Client: My target is an ASCH domain-containing protein from Parachlamydia acanthamoebae, possibly just one domain of it: MLDINVEDQFFKLIKQGKKTVEGRLAKSKFLNLAPGDCLRINNQLIVFVQRVDCYPFFRDMLFHEGLKNVLPGCASLDEGENIYYRFYSREDEKKFGVIAVKLKLE

The starting antibody Fv, numbered sequentially along each chain, is: VH: QVQLVQSGAEVKKPGSSVKVSCKAFGGTFDYYIFSWVRQAPGQGLEWMGRIWAFSGYTNYAQKFQGRVTLIADKSTNTAYMELSSLRSEDTAVYYCAGYVAPNDDTLENIWGQGTMVTVSS VL: DIQMTQSPSSLSASVGDRVTITCRASQGIYYKLAWYQQKPEKAPKSLIYAGSNLQSGVPSRFSGSGSGTDFTLTISSLQPEDFATYYCQQNSPNSATFGGGTKVEIK

Predicted structure:
């Protein structure tokens, strides 16, 4: 079981089933996630890992996973990329790469 | 629905270069992640490198770093692998493999038919 | 690069047998372990991605398991069309190395 925190706006979208992919730097506790693992989000919601994929950049992840699945309501890849750079540096992105976690609510 | 078609067999001299093409049919080219894999006669599969068509980002196996160049050309829907400074141990069948991320949750793994490259004096 | 040690290198089995093939990674991997089947003079065919997920059209007698550094491909009841060479592959952000292969031969 892995505990993660997600900003409230994105947490609501996960609960609604609209956001199905969580993106993170490919480091630390996320390196060990596997299909079938449980995540506890904001100490409230338990979801299951359906699959895990790696990408060189957040922009690649947003493109391949689908912008609507990662950031519902985001209008463009540029906007989506900028959202991630508020949380992560380009240096860390280059160093670690990106991990995409496909979530299953049940 | 998607298909990868590779260029024909080649015979090369040691010290020369070879450029193998891999044309993608079907799907959107930007969704392809092309891996290049070779297989010497009677041997196992050996990964050479990969290129994300969307970003142009490349990774190379350490063994081939400096000798291999991968290109993804959106204008012709074709990926290329160029291997330089050829030697006899580079004799192999060269495969391209495309990982296509469709809009659903499955990744499609499509392989080209292979290209025989023979390096002999 | 991450090294993949695959065993056994070959095995002989009969139709209906349960077959187990293992791969060990030299370090922990991102669960992007794949399994491929290759028949003579053919391109490889994907069987399993991300450790345990069957590719579309692959029979349910194939299963993948494992995590961290140790992974297993199991064929629960070997069929005549399953005689082939099997490869594992890790697919990390920086490399995508193959195991040495396991040739499954008819007994």
């Amino acid at each position: 079981m892995l505990d993660i925190n997600v900003e409230d706006q994105f947490f609501k979208l996960i609960k609604q089933g609209k956001k199905t992919v969580e993106g993170r730097l490919a480091k630390s506790k996320f390196l060990n996630l596997a299909p079938g693992d449980c995540l506890r989000i904001n100490n409230q919601l338990i979801v299951f890992v359906q699959r895990v994929d790696c990408y060189p950049f957040f922009r690649d992840m947003l493109f391949h996973e689908g912008l609507k699945n990662v950031l519902p309501g985001c209008a463009s890849l540029d906007e989506g990329e900028n959202i991630y750079y508020r949380f992560y540096s380009r240096e860390d992105e280059k160093k670690f790469g990106v991990i995409a976690v496909k979530l299953k609510l049940e | 629905q998607v298909q990868l078609v590779q260029s024909g067999a080649e015979v090369k001299k040691p010290g020369s270069s070879v450029k193998v093409s891999c044309k993608a049919f079907g799907g959107t080219f930007d969704y392809y992640i092309f891996s290049w894999v070779r297989q010497a006669p009677g041997q196992g599969l050996e990964w050479m490198g990969r290129i994300w068509a969307f970003s142009g980002y490349t990774n190379y196996a350490q063994k081939f770093q400096g000798r291999v160049t991968l290109i993804a050309d959106k204008s012709t829907n074709t990926a290329y692998m160029e291997l330089s400074s050829l030697r006899s141990e580079d004799t192999a069948v060269y495969y391209c493999a495309g990982y296509v991320a469709p809009n659903d949750d499955t990744l499609e793994n499509i392989w080209g038919q292979g290209t025989m490259v023979t390096v002999s004096s | 690069d991450i090294q993949m040690t695959q065993s056994p290198s070959s095995l002989s089995a009969s139709v209906g047998d349960r077959v187990t093939i293992t791969c060990r990674a030299s370090q922990g991997i991102y669960y992007k372990l794949a399994w491929y089947q290759q028949k003579p003079e053919k391109a490889p065919k994907s069987l399993i991605y991300a450790g345990s997920n069957l590719q579309s059209g692959v029979p349910s007698r194939f299963s993948g398991s494992g995590s961290g550094t140790d992974f297993t491909l199991t064929i629960s009841s070997l069929q005549p069309e399953d005689f082939a060479t099997y490869y594992c592959q890790q697919n990390s952000p920086n490399s995508a190395t193959f195991g040495g292969g396991t040739k499954v031969e008819i007994k």

Where does it sit?

Consultant: Heavy CDR-H1 and CDR-H2 cover the target's P56, F57 and helical residues R59, D60, F63 and H64. CDR-H3 reaches strand residues Q50 and K102, while the light chain meets L31, A34, D53 and C54. All structures here, and all verdicts on binding, are computed rather than measured.

Client: Heavy D105 in CDR-H3 hydrogen-bonds to target Q50 and pairs with K102, while light N94 in CDR-L3 has no lasting contact. Is heavy D105K + light N94F a gain-of-affinity replacement?

Consultant: Yes, predicted affinity improves, and this becomes the parent sequence. K105 gives up the polar contacts, but F94 settles against target K95, F96 and G97, and light Y31 gains a hydrogen bond to the V52 backbone. The new aromatic contact may outweigh the lost salt bridge, though the replacements aren't separated.

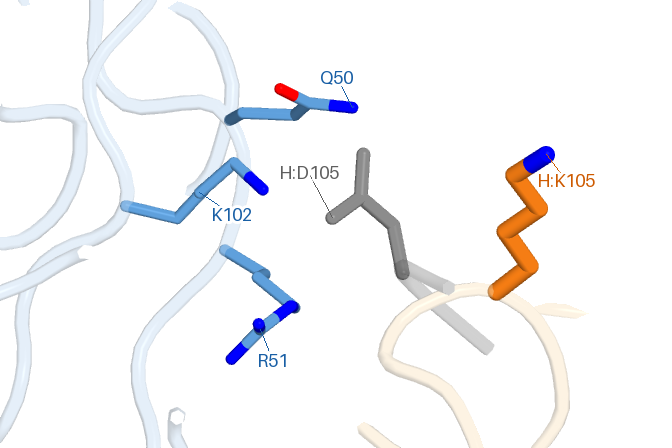
Heavy D105K near target Q50, R51 and K102, with the old side chain gray, the new one orange and target residues blue. Dashes in these pictures mark polar contacts in a single prediction; only those that persist from model to model count as bonds in the text.

Client: Heavy D30 and Y31 in CDR-H1 both lean on target F63. With heavy D30K + Y31V, is binding tightened or loosened?

Consultant: Greatly loosened, by the look of the prediction. No reliable placement emerges, so the contacts can't explain it. Reversing a charge while removing a ring beside F63 may be too disruptive.

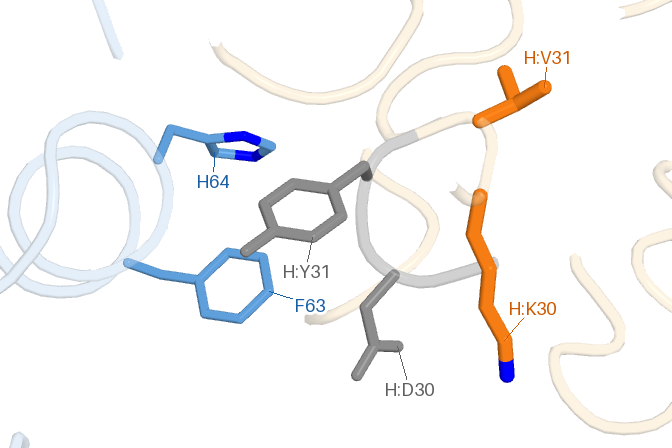
Heavy D30K + Y31V laid onto the parent's pose, with target F63 and H64.

Client: Heavy I33 touches target H64, and light F94 lies along K95 to G97. What happens if we go with heavy I33P + light F94P?

Consultant: Predicted binding gets much weaker, and the pose is uncertain. Proline restricts the backbone and removes its amide hydrogen, so either loop might be distorted.

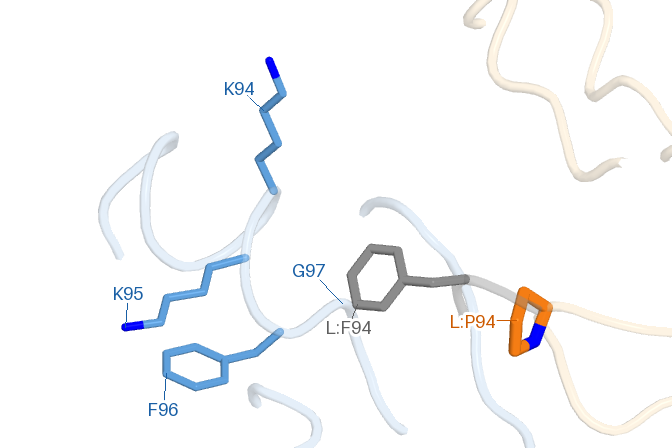
Light F94P with target K94, K95, F96 and G97.

Client: Heavy Y31 rests on F63. Light Y31, in CDR-L1, meets A34, P35, R51 and V52, bonding to the V52 backbone. What does heavy Y31W + light Y31M do to affinity?

Consultant: Reduces it, in the model. Tryptophan keeps the F63 contact, but methionine moves to D53 and C54, and light F94 loses G97. Methionine cannot supply the tyrosine's hydrogen bond, which may contribute.

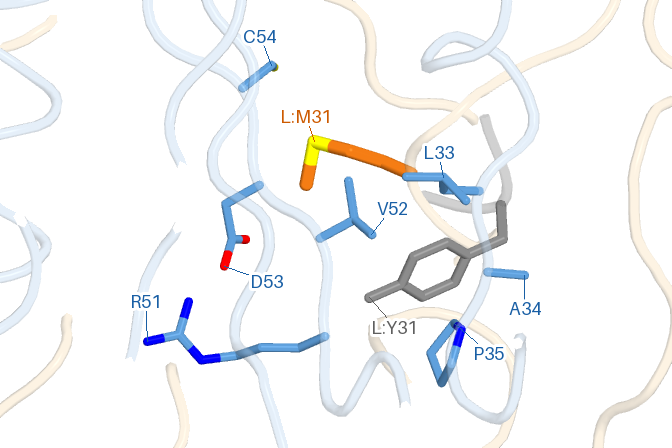
Light Y31M with target A34, P35 and R51 to C54.

Client: Heavy W52 in CDR-H2 sits against target P56. Assess whether heavy W52Y is likely to gain or lose affinity.

Consultant: It is predicted to lose affinity. Tyrosine still reaches P56, but light Y30 loses C54, and light Y31 loses P35 and its V52 bond. The larger indole may help seat the whole Fv.

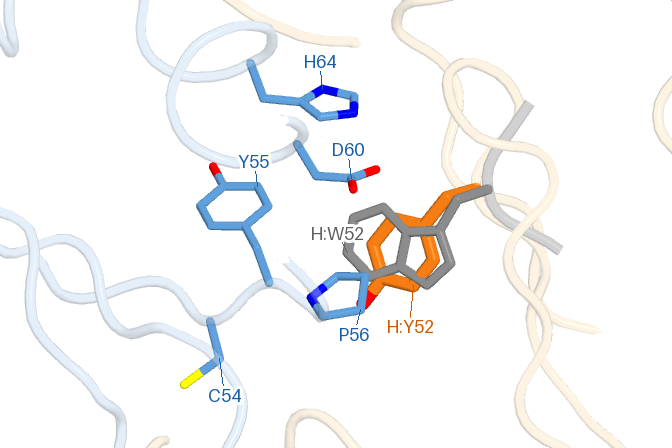
Heavy W52Y with target C54, Y55, P56, D60 and H64.

Client: The parent sequence still has heavy Y31 against F63. Does heavy Y31H gain affinity?

Consultant: Yes, computed affinity improves, and we carry it forward. Histidine keeps F63, heavy P102 gains R51, and light Y30 trades C54 for N32, although light F94 loses G97. A compact ring perhaps lets the neighboring loops settle better.

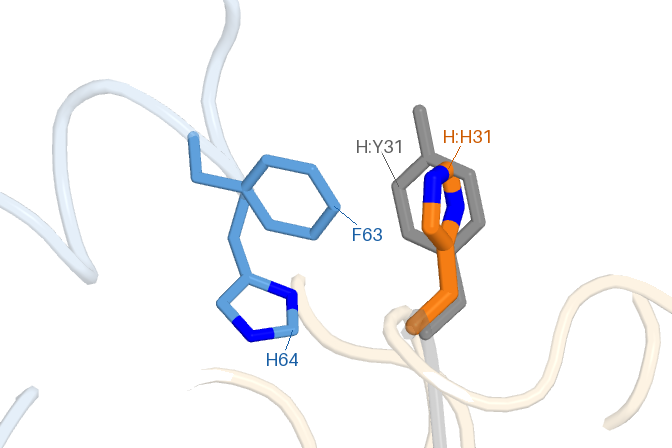
Heavy Y31H with target F63 and H64.

Client: Heavy A101 in CDR-H3 touches target Y55, and light K32 bonds to the V52 backbone. Does heavy A101H + light K32L tighten or loosen binding?

Consultant: It loosens it sharply in the prediction. Yet H101 hydrogen-bonds to R51, Y55, E65 and the H64 backbone, and L32 meets C54. Those gains don't explain the result; losing the lysine's hydrogen bond or crowding CDR-H3 might.

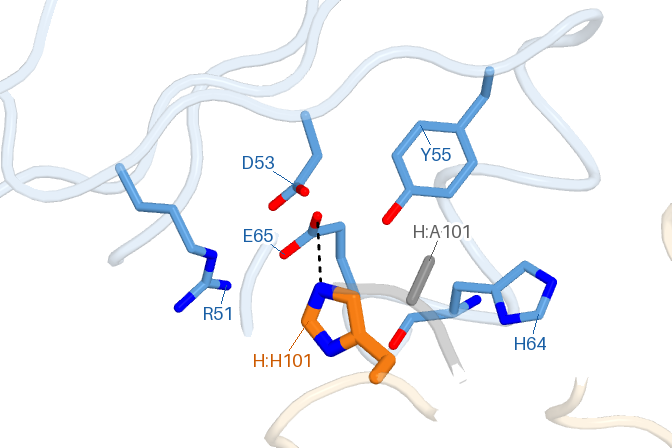
Heavy A101H with target R51, D53, Y55, H64 and E65.

Client: Heavy H31 contacts F63, and heavy P102 in CDR-H3 nestles against R51 and E65. What happens with heavy H31R + P102I?

Consultant: Modelled binding gets far weaker, and the Fv shifts. Arginine keeps F63 and adds hydrogen bonding with H64, but isoleucine finds no stable partner. Proline may have been holding the loop in shape.

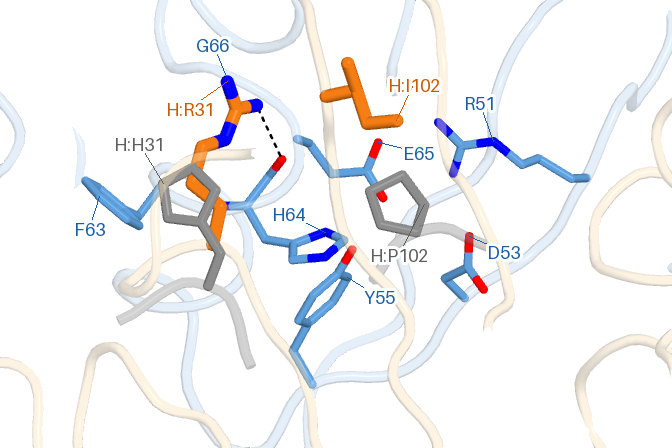
Heavy H31R + P102I with target R51, Y55, F63, H64 and E65.

Client: Heavy P102 has those same neighbors, and light Y30 touches target L31 and N32. What does heavy P102S + light Y30W do to affinity?

Consultant: Reduces it greatly, the model suggests. Tryptophan extends to A26, C54 and I99, while serine only grazes R51 and H64. The broader aromatic contact doesn't rescue the pair, and proline's loss is again a suspect.

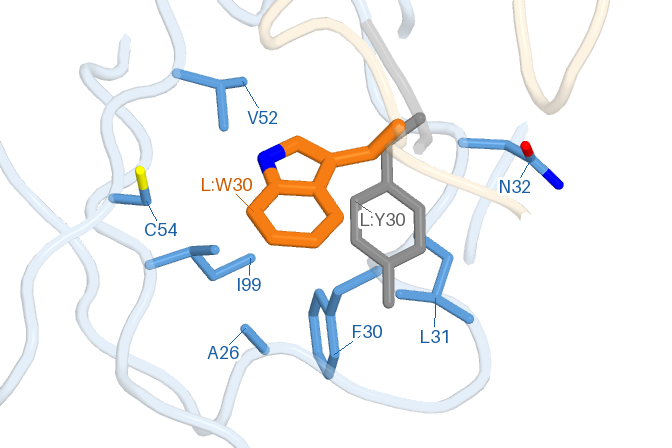
Light Y30W with target A26, L31, N32, C54 and I99, the parent laid onto the new pose.

Client: Heavy F54 in CDR-H2 covers R59, D60 and F63, while heavy N103 brushes D53. Is heavy F54I + N103G likely to gain or lose affinity?

Consultant: A large loss is expected. Isoleucine misses R59, glycine only skims H64, and heavy P102 loses R51, although heavy K105 now reaches R51 and Y55. A flat ring may cover this helix better, or glycine may slacken CDR-H3.

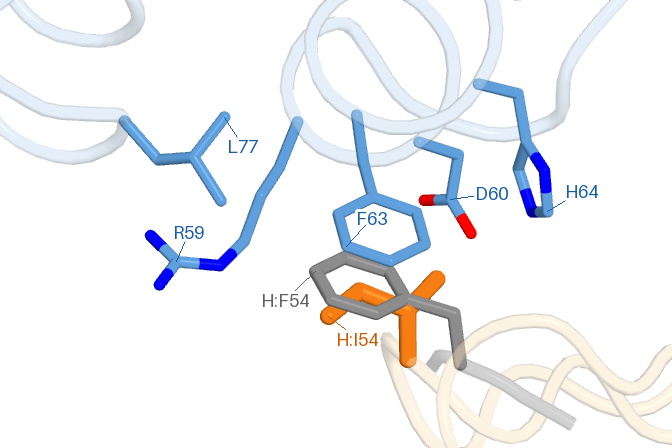
Heavy F54I with target R59, D60, F63, H64 and L77.

Client: Take heavy P102 alone, against R51 and E65. Is heavy P102R a gain-of-affinity replacement?

Consultant: No, predicted affinity falls steeply. Arginine holds on to nothing, despite the acidic E65 in this region. Together with the isoleucine and serine steps, this suggests the position needs proline's compact, rigid ring.

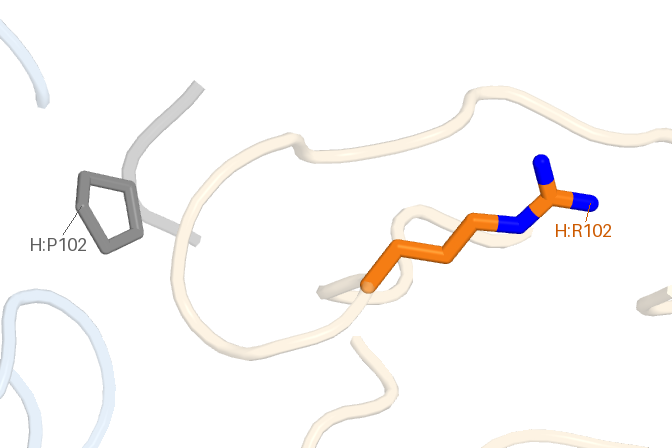
Heavy P102R, the parent laid onto the new pose, with no target residue near enough to draw.

Client: Light K32 donates a hydrogen bond to the V52 backbone. With light K32L alone, is binding tightened or loosened?

Consultant: Much loosened, by the look of the model. Leucine touches V52 but cannot bond to it, so the exposed target backbone probably wants a donor. This could also account for the loss with heavy A101H + light K32L.

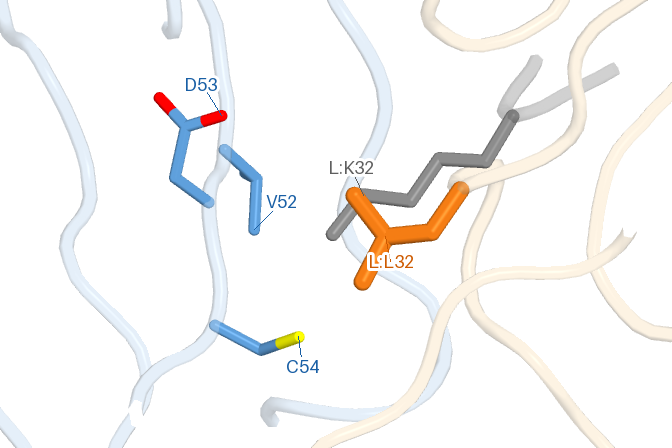
Light K32L with target V52, D53 and C54.

Client: Heavy W52 rests on P56, and heavy N103 has just a glancing contact with D53. What happens with heavy W52F + N103D?

Consultant: Predicted binding gets much weaker. Phenylalanine keeps P56, but the pose moves, heavy F54 loses D60, and aspartate stays unengaged. A smaller ring may again seat the Fv poorly, or target D53 may repel the new acid.

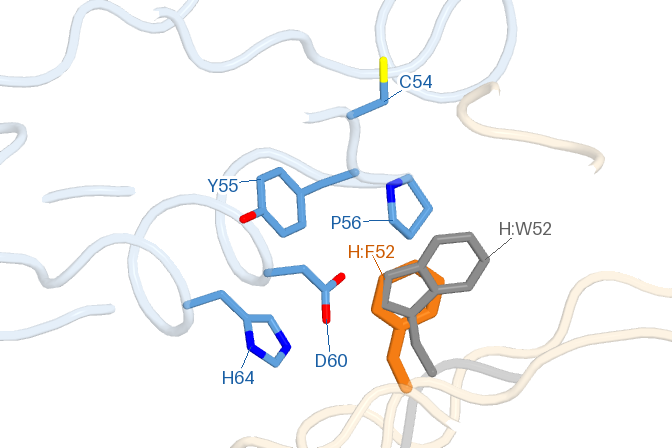
Heavy W52F with target C54, Y55, P56, D60 and H64.

Client: Heavy F54 spans R59, D60 and F63, and light Y31 bonds to the V52 backbone. What does heavy F54Y + light Y31H do to affinity?

Consultant: Raises it in the prediction, giving a new parent sequence. Y54 keeps the ring contacts and adds a hydrogen bond to R59, plausibly through its hydroxyl. Light H31 lies against A34, and light F94 regains G97. Either replacement could be responsible.

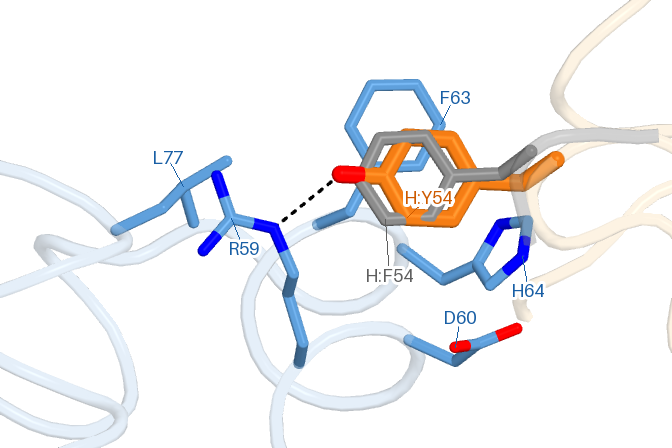
Heavy F54Y with target R59, D60, F63, H64 and L77.

Client: Heavy D104 in CDR-H3 lies against target R51. Assess heavy D104G for gain or loss.

Consultant: It is predicted to lose a great deal of affinity. Glycine scarcely reaches R51 or K102, heavy H31 loses H64, and heavy S55 loses F57. This basic patch probably favors an acid, and glycine may also loosen the loop.

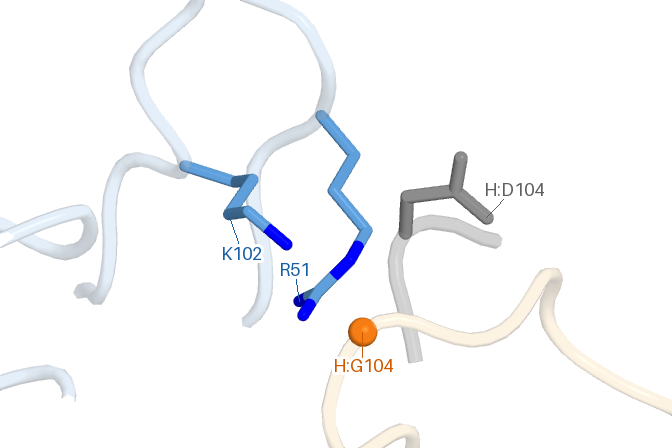
Heavy D104G with target R51 and K102, the parent laid onto the new pose.

Client: Heavy A101 now sits against target H64. Does heavy A101Y gain affinity?

Consultant: No, computed affinity drops sharply. Tyrosine makes only marginal contact with D53 and H64, while heavy H31 and S55 again lose H64 and F57. There seems to be little room for a ring here.

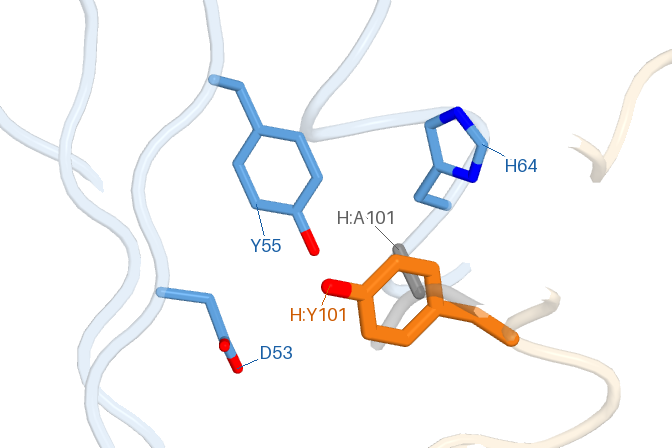
Heavy A101Y with target D53, Y55 and H64.

Client: Heavy L107 in CDR-H3 has no persistent contact, and light K32 now only grazes target L31. With heavy L107R + light K32W, is binding tightened or loosened?

Consultant: Tightened, according to the model, so this becomes the parent sequence. R107 forms a salt bridge with D53. W32 lies against L31, V52 and C54 and bonds to the L31 backbone; unlike leucine, it offers a donor as well as a nonpolar surface. Heavy D104 also pairs with R51, and heavy A101's backbone bonds to H64. The credit can't be divided between the replacements.

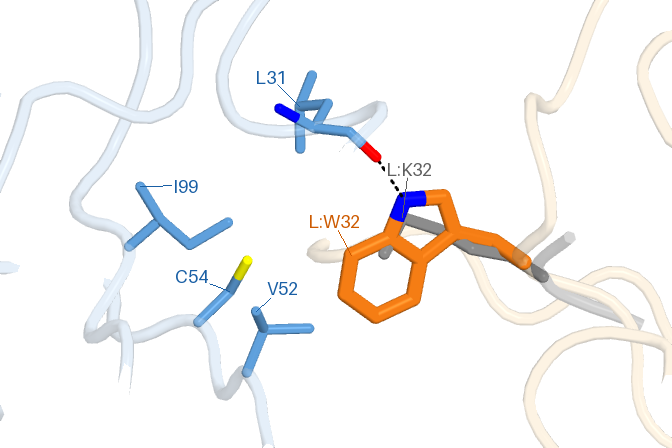
Light K32W with target L31, V52, C54 and I99.

Client: Given that A101 backbone bond and the R107 bridge to D53, what happens with heavy A101N + R107H?

Consultant: Predicted binding gets weaker. Asparagine just skims H64, histidine disengages, and the bridge from heavy D104 to R51 disappears. Histidine is shorter than arginine and mostly uncharged, so it probably serves D53 poorly, and asparagine may crowd the loop.

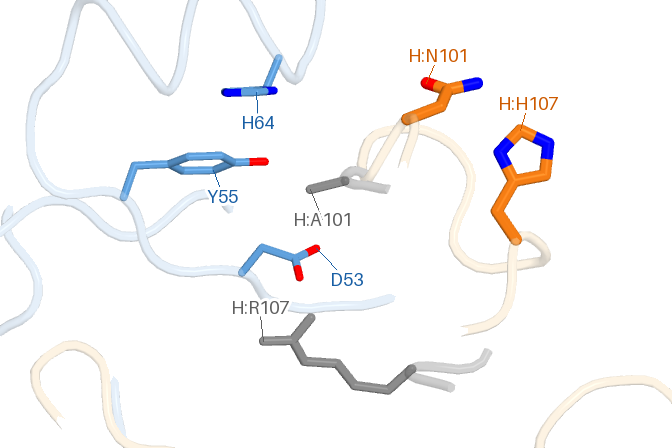
Heavy A101N + R107H with target D53, Y55 and H64.

Client: Which design comes out best overall?

Consultant: The one with heavy Y31H + F54Y + D105K + L107R and light Y31H + K32W + N94F. It is predicted to bind far better than the start, with a confidently modelled interface: VH: QVQLVQSGAEVKKPGSSVKVSCKAFGGTFDHYIFSWVRQAPGQGLEWMGRIWAYSGYTNYAQKFQGRVTLIADKSTNTAYMELSSLRSEDTAVYYCAGYVAPNDKTRENIWGQGTMVTVSS VL: DIQMTQSPSSLSASVGDRVTITCRASQGIYHWLAWYQQKPEKAPKSLIYAGSNLQSGVPSRFSGSGSGTDFTLTISSLQPEDFATYYCQQNSPFSATFGGGTKVEIK

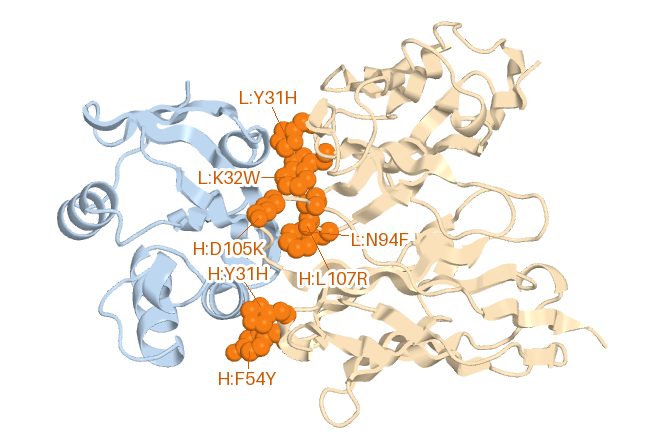
The final complex, target pale blue and binder pale orange, with side chains that differ from the start as orange spheres.

Client: So what does this target want from a binder?

Consultant: The predictions favor rings over the target's P56 to H64 stretch: heavy W52 on P56, Y54 beside R59, and a compact H31 against F63 and H64. In CDR-H3, they favor a small A101 and a rigid P102, with complementary charges: D104 for target R51 and K102, and R107 for D53.

On the light chain, they favor rings that can also hydrogen-bond, with H31 and W32 engaging the target backbone at L31 and L33, plus F94 against target F96. The support for heavy Y54 and R107 and these light-chain choices comes from paired replacements, so it is less direct.

They disfavor shrinking heavy W52, enlarging A101, replacing P102, stripping the side chain from D104, or putting a purely nonpolar leucine at light 32. Extra contacts are no gain in themselves if the rest of the interface gives way.